# Side-chain replacements in an antibody Fv against a WxL domain-containing protein

The target, a WxL domain-containing protein from Secundilactobacillus similis: MKPKNADAKKIATTYFGASGVNDPYFVVQINWTAKNNGSKEVQTNGIDSVVTNTGQQLNANAGLQDSGIGSTIQPNATSDFEANGLLKGATDKNISKLTVKLSNTANTDTYEEVSPAISNIVLSFK

The starting Fv, its heavy (HC) and light (LC) chains each numbered sequentially: VH: EVQLVQSGAEVKKPGASVKVSCKASGYTFTKRNIYWVRQAPGQGLEWIGEILTRTLKANFNEKFKSRATLTVDTSTSTAYLELSSLRSEDTAVYYCARYSPPDYWGQGTLVTVSS VL: DIQMTQSPSSLSASVGDRVTITCKASQNIYSGLAWFQQKPGKAPKGLIRSASTLESGVPSRFSGSGSGTDFTLTISSLQPEDFATYYCQQRHDPFKTFGQGTKVEIK

Modelled complex:
Amino acid sequence: MKPKNADAKKIATTYFGASGVNDPYFVVQINWTAKNNGSKEVQTNGIDSVVTNTGQQLNANAGLQDSGIGSTIQPNATSDFEANGLLKGATDKNISKLTVKLSNTANTDTYEEVSPAISNIVLSFK
Amino acid sequence: EVQLVQSGAEVKKPGASVKVSCKASGYTFTKRNIYWVRQAPGQGLEWIGEILTRTLKANFNEKFKSRATLTVDTSTSTAYLELSSLRSEDTAVYYCARYSPPDYWGQGTLVTVSS
Amino acid sequence: DIQMTQSPSSLSASVGDRVTITCKASQNIYSGLAWFQQKPGKAPKGLIRSASTLESGVPSRFSGSGSGTDFTLTISSLQPEDFATYYCQQRHDPFKTFGQGTKVEIK
Repeated sequence: MKPKNADAKKIATTYFGASGVNDPYFVVQINWTAKNNGSKEVQTNGIDSVVTNTGQQLNANAGLQDSGIGSTIQPNATSDFEANGLLKGATDKNISKLTVKLSNTANTDTYEEVSPAISNIVLSFK
Repeated sequence: EVQLVQSGAEVKKPGASVKVSCKASGYTFTKRNIYWVRQAPGQGLEWIGEILTRTLKANFNEKFKSRATLTVDTSTSTAYLELSSLRSEDTAVYYCARYSPPDYWGQGTLVTVSS
Repeated sequence: DIQMTQSPSSLSASVGDRVTITCKASQNIYSGLAWFQQKPGKAPKGLIRSASTLESGVPSRFSGSGSGTDFTLTISSLQPEDFATYYCQQRHDPFKTFGQGTKVEIK
């Protein structure tokens, strides 16, 4: 049996991108991608929060819809996720930065943590 | 021993809501997610959604997203499915199950919607 | 949404027969497939996870294979207790959809 090295047991590189939608109210789209370099199925818990540079906070219970909540990633698979947030129009012109907190991931057999939460992911709209 | 005990059968009129409970015992409730699945008479299994008991986040089949609410009460180790705007096609047995894999299932709750 | 199509929808077989049930996904789900057994009036029971891993306590006559979009559940020698309805379920994306089921009946 080939044992996996330590790198094979963690969620691989996570990539983030952000875009805005031109609208009387501002819709923010965050795309993120995760690869499972491990040997076991992993469940993502999605994005914990999104905070704008103007102080508006979104999460799954307040204005953020995230396809990464509860999704599973198979060994060696890459999965793409999309999160969409509705922002109040009063902040439309001055929003230039998002600070994202990504939740932890867990092994679906035991629910032991595979990768910890990642705070302070900064995304810019240019 | 792991057990999931569901609330009793319900009879509802179209347009009403139903709330089905699922009390878990025999394990650490917040270490496992809760699935909700239903089965109409003579039909197959239909996944409704999942609640992540540690984070309280829920994920839904798009079919149910506008009408379903999943909640938990961690102090009583109880999960709840609430389905609103009921229609006759919502008549089904509703199951909760412990994930992963779904290894322990509740006994099922029959919800009958008749006009 | 990922659609799961099982075939056949039903089959008749005798004790001792080799039974094969297939499940096809509308897009790549890698190995993210589970198989369940359900008897009338009972909750479903998990058989196989991750396409080919038997759940604890499941007899070795059950096996699963496949990856990507095409998956197979095989019962090598059908026993009387195996007459049931079988479901596949994908769990690659958040909307854990089931196939429509395959009823295995006594011939």

All structures and effects on binding were computed predictions, not measurements.

## HC K31S/LC Y30I

For the HC K31S/LC Y30I variant, predicted affinity fell sharply relative to the starting design, the first template. HC Lys31 had only grazed target Tyr111, whereas LC Tyr30 had rested against target Gln74 and Ala77. Losing that aromatic face may have mattered, but no reliable pose emerged.

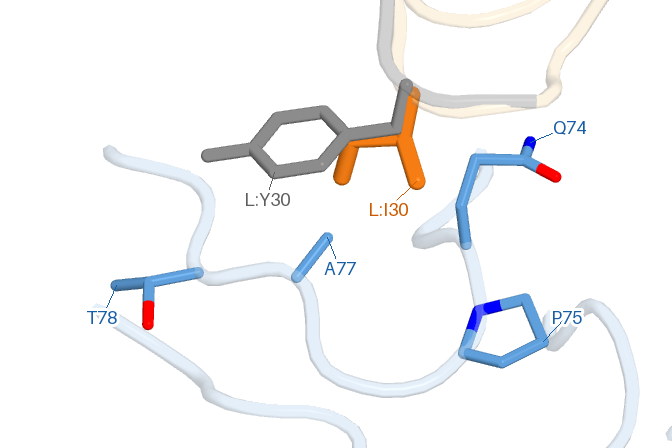
LC Y30I laid onto the template's pose near target Gln74 and Ala77, with the old side chain gray, the new one orange and target residues blue. The close-ups each come from a single predicted structure, whose polar contacts are dashed; the text follows the consensus of the predictions, so the two can differ.

## HC K57L/LC S31M

HC K57L/LC S31M made for a worse predicted binder, with an uncertain pose. HC Lys57 had formed a salt bridge with target Asp48 and a hydrogen bond to the backbone of target Asn45, neither possible for a leucine side chain. LC Ser31 had merely brushed target Gln74 and Pro75.

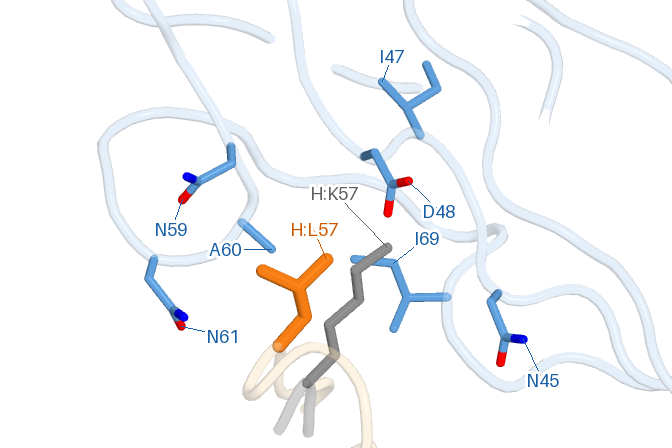
HC K57L with target Asn45, Asp48 and Ile69.

## HC K57Y/LC S31T

With HC K57Y/LC S31T, the Fv was expected to bind less avidly than the template, and again could not be placed reliably. Threonine was a conservative replacement, so suspicion fell on the loss of HC Lys57's charge opposite target Asp48.

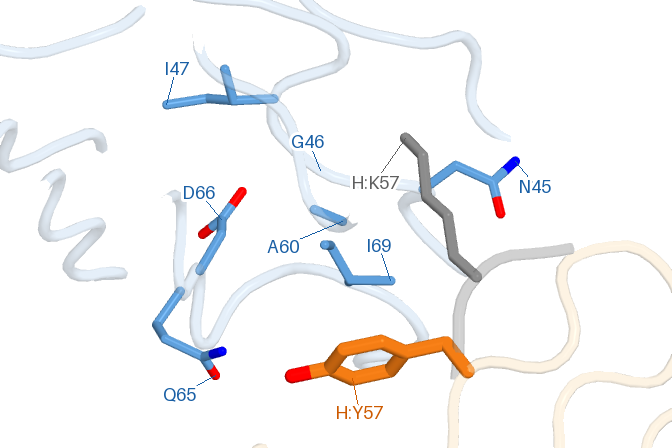
HC K57Y with target Asn45, Ile47 and Ile69.

## HC L52M/LC S31D

The HC L52M/LC S31D change greatly decreased computed affinity, leaving no dependable pose. HC Leu52 had nestled against target Asn45, Ile69 and Gly70. Flexible methionine may have fitted less snugly, or the new LC aspartate may have been unwelcome.

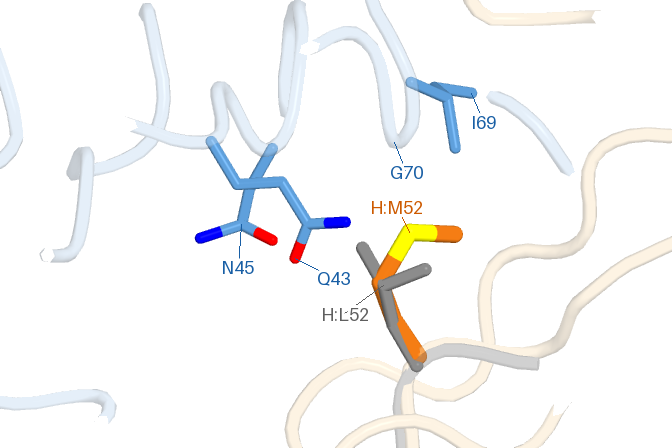
HC L52M laid onto the template's pose near target Asn45, Ile69 and Gly70.

## LC G32E/K96Y

If LC G32E/K96Y were made, binding would probably be severely compromised. LC Lys96 had donated a hydrogen bond to the backbone of target Gly70, and LC Gly32 had lain just within reach of target Gln74. Either larger residue might have crowded the interface, though the pose was too uncertain to tell.

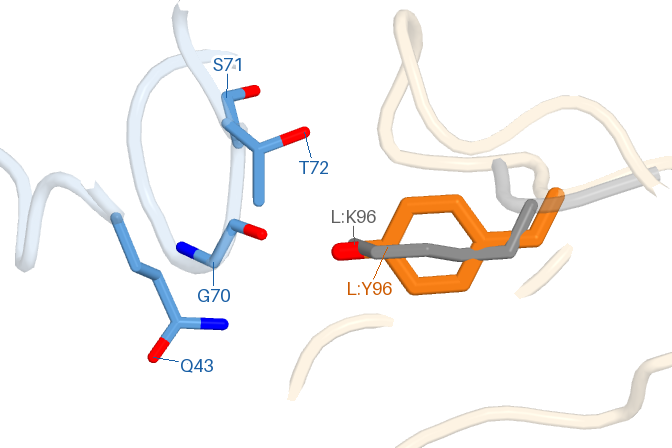
LC K96Y laid onto the template's pose near target Gly70 and Thr72.

## HC Y99L/LC R49H

For HC Y99L/LC R49H, modelled affinity dropped steeply, and the pose was unresolved. LC Arg49 had paired with target Asp109, a role ill suited to the shorter, mostly neutral histidine. HC Tyr99 had only skimmed target Glu41, Gln43, Thr72 and Tyr111, but its ring may have supported the loop.

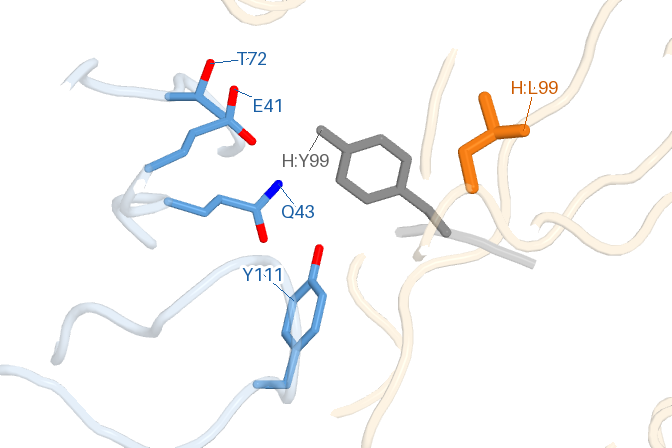
HC Y99L laid onto the template's pose near target Glu41, Gln43, Thr72 and Tyr111.

## HC L52F/LC Y30R

HC L52F/LC Y30R made for a much poorer predicted binder that lacked a convincing pose. Phenylalanine may have matched the surface around target Ile69 less well than leucine, while arginine removed the LC ring that had lain on target Gln74 and Ala77.

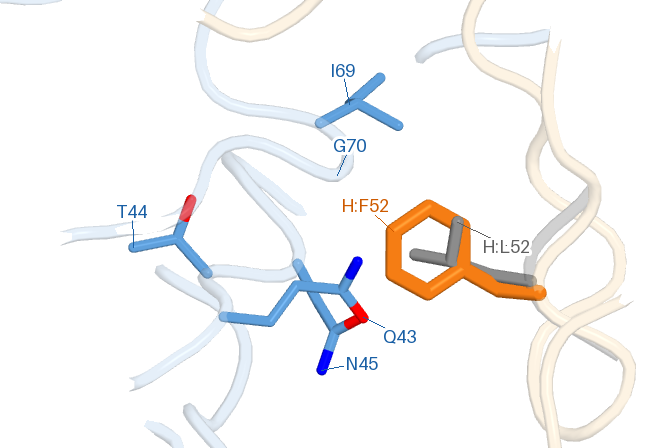
HC L52F laid onto the template's pose near target Asn45, Ile69 and Gly70.

## HC L52G/K57P

With HC L52G/K57P, the Fv was predicted to bind far less avidly, in no well-defined orientation. Both original side chains had leaned on target Ile69. Glycine offered no such packing, proline could not pair with target Asp48, and either might have distorted CDR-H2.

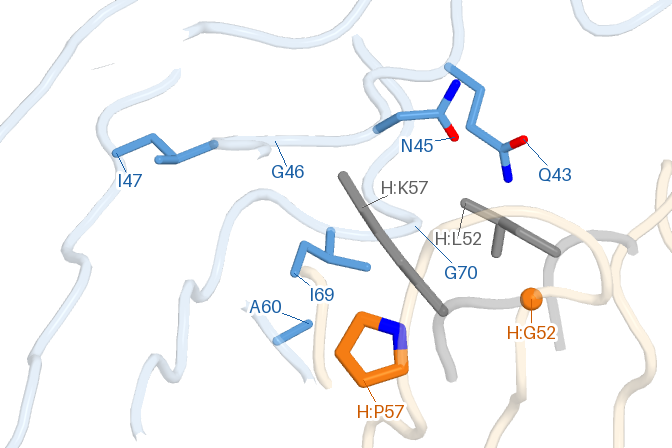
HC L52G/K57P with target Asn45, Ile69 and Gly70.

## HC S100R/LC P94N

The HC S100R/LC P94N change greatly increased predicted affinity, and the variant became the template. HC Ser100 had touched target Thr108 and bonded to its backbone. Arginine still hydrogen-bonded to that residue, and its long, cationic side chain also formed salt bridges with target Glu41 and Asp109.

LC Pro94 had made only glancing contacts, whereas asparagine lay against target Ser67 and Ser71 and donated a hydrogen bond to the former's backbone. Elsewhere, HC Arg32 and Pro101 engaged target Asp109, while LC Arg91 lost its salt bridge to target Glu41 and gained a backbone hydrogen bond with target Gln74. Both replacements plausibly contributed.

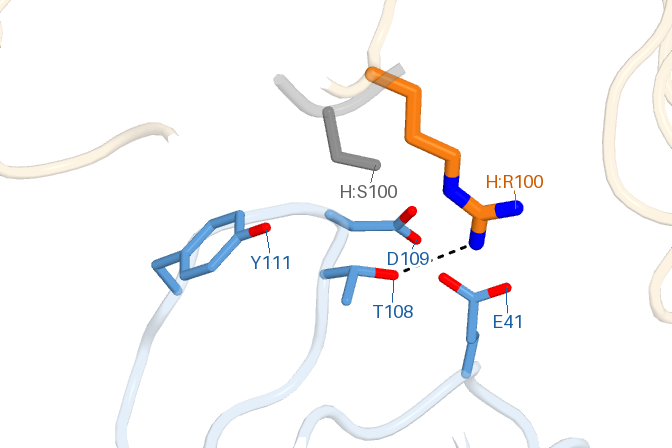
HC S100R with target Glu41, Thr108 and Asp109.

## HC R100P/LC N94P

If HC R100P/LC N94P were introduced into the new template, binding would probably be badly impaired. No credible pose remained. Proline could reproduce neither the salt bridges to target Glu41 and Asp109 nor the hydrogen bond to target Ser67.

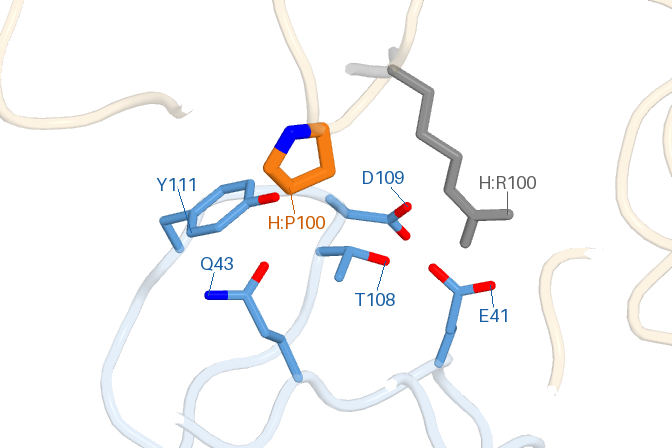
HC R100P laid onto the template's pose near target Glu41 and Asp109.

## HC T55V/LC R49K

For HC T55V/LC R49K, predicted affinity stayed about level, and the template was retained. Valine packed against target Asn45, where threonine had made no lasting contact. Lysine formed a salt bridge with target Asp109, which LC Arg49 by then scarcely reached. HC Arg32, however, lost its hydrogen bond to that aspartate's backbone, perhaps offsetting the gains.

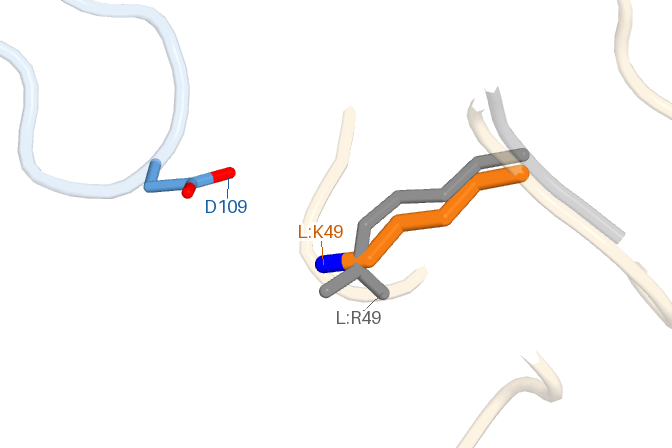
LC R49K with target Asp109.

## HC R100Q/LC Y30D

HC R100Q/LC Y30D made for a far weaker computed binder, without a trustworthy pose. Glutamine kept hydrogen-bonding capacity but lacked the charge that suited target Glu41 and Asp109. The LC tyrosine's packing on target Gln74 and Ala77 was also at stake, so the cause remained ambiguous.

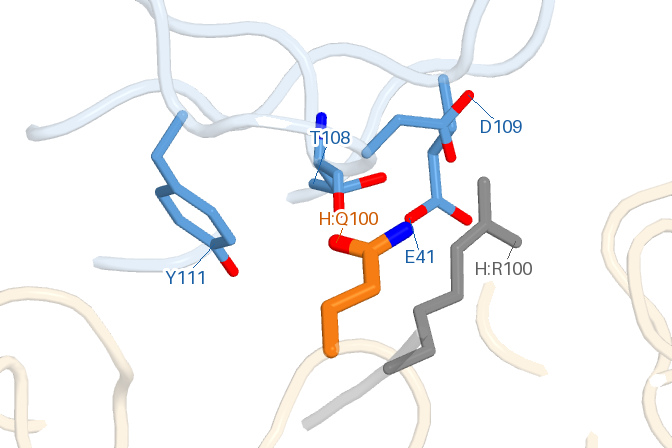
HC R100Q laid onto the template's pose near target Glu41 and Asp109.

## HC T53I/T55V

With HC T53I/T55V, the Fv was expected to bind more avidly, and this variant became the template. Neither threonine had held a steady contact. HC Val55 again settled against target Asn45, presumably helped by a methyl replacing the hydroxyl, while HC Ile53 made no persistent contact. As valine had brought no net gain alongside LC R49K, the contacts did not fully explain the improvement.

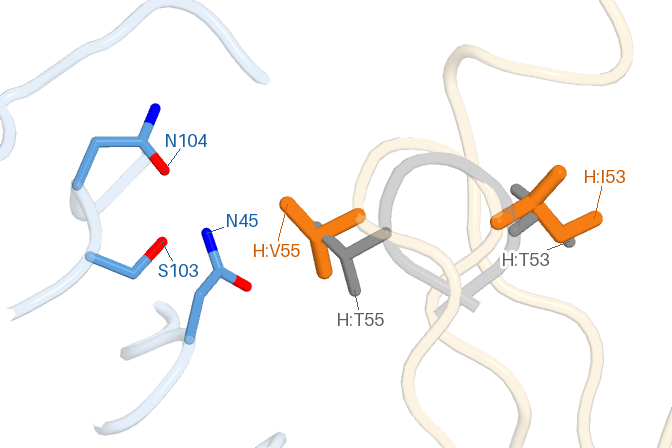
HC T53I/T55V with target Asn45, Ser103 and Asn104.

## HC N33L/A58E

The HC N33L/A58E change sharply decreased predicted affinity. Leucine lost HC Asn33's hydrogen bond to target Gln43, and glutamate lost HC Ala58's faint touch on target Ile69. CDR-H2 contacts also rearranged: HC Leu52 left target Gln43, and HC Val55 and Lys57 traded target Asn45 for Ile69 and Ser67, respectively. A new hydrogen bond from HC Arg54 to target Asn45 apparently did not compensate.

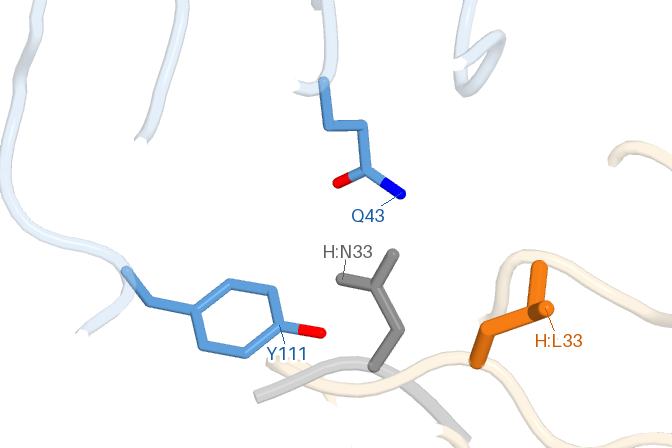
HC N33L with target Gln43 and Tyr111.

## The final design and the target's preferences

The best design carried HC T53I/T55V/S100R and LC P94N. It had a confidently modelled interface and was predicted to bind far better than the starting Fv.

Its sequence: VH: EVQLVQSGAEVKKPGASVKVSCKASGYTFTKRNIYWVRQAPGQGLEWIGEILIRVLKANFNEKFKSRATLTVDTSTSTAYLELSSLRSEDTAVYYCARYRPPDYWGQGTLVTVSS VL: DIQMTQSPSSLSASVGDRVTITCKASQNIYSGLAWFQQKPGKAPKGLIRSASTLESGVPSRFSGSGSGTDFTLTISSLQPEDFATYYCQQRHDNFKTFGQGTKVEIK

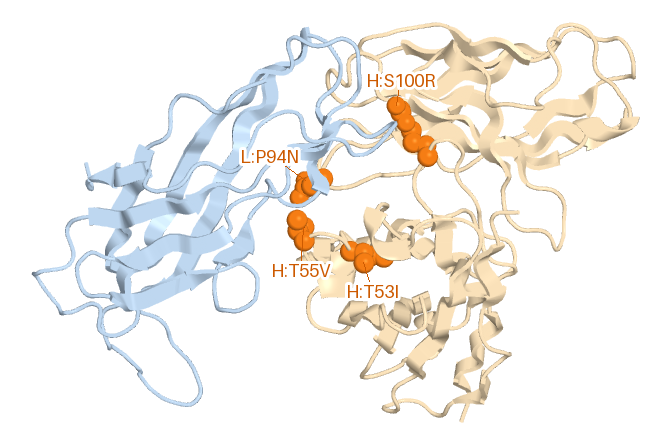
The final complex, with the target pale blue, the Fv pale orange and side chains that differ from the start as orange spheres.

The predictions favored long, positively charged side chains opposite the target's acids: HC Arg100 at Glu41 and Asp109, and HC Lys57 at Asp48. They favored aliphatic packing from HC Leu52 on target Ile69 and Gly70 and from HC Val55 on target Asn45, with the aromatic LC Tyr30 over target Gln74 and Ala77. Amides suited HC position 33, facing target Gln43, and LC position 94, facing target Ser67 and Ser71. HC Arg32, HC Asn59, LC Arg91 and LC Lys96 supplied hydrogen bonds to the target's backbone.

Because replacements came in pairs, individual assignments remained inferences. On that basis, the predictions argued against removing the charge at HC 57 or 100, reshaping HC Leu52, giving up the rings of LC Tyr30 or HC Tyr99, or replacing the polar HC Asn33 and LC Lys96 with more hydrophobic residues.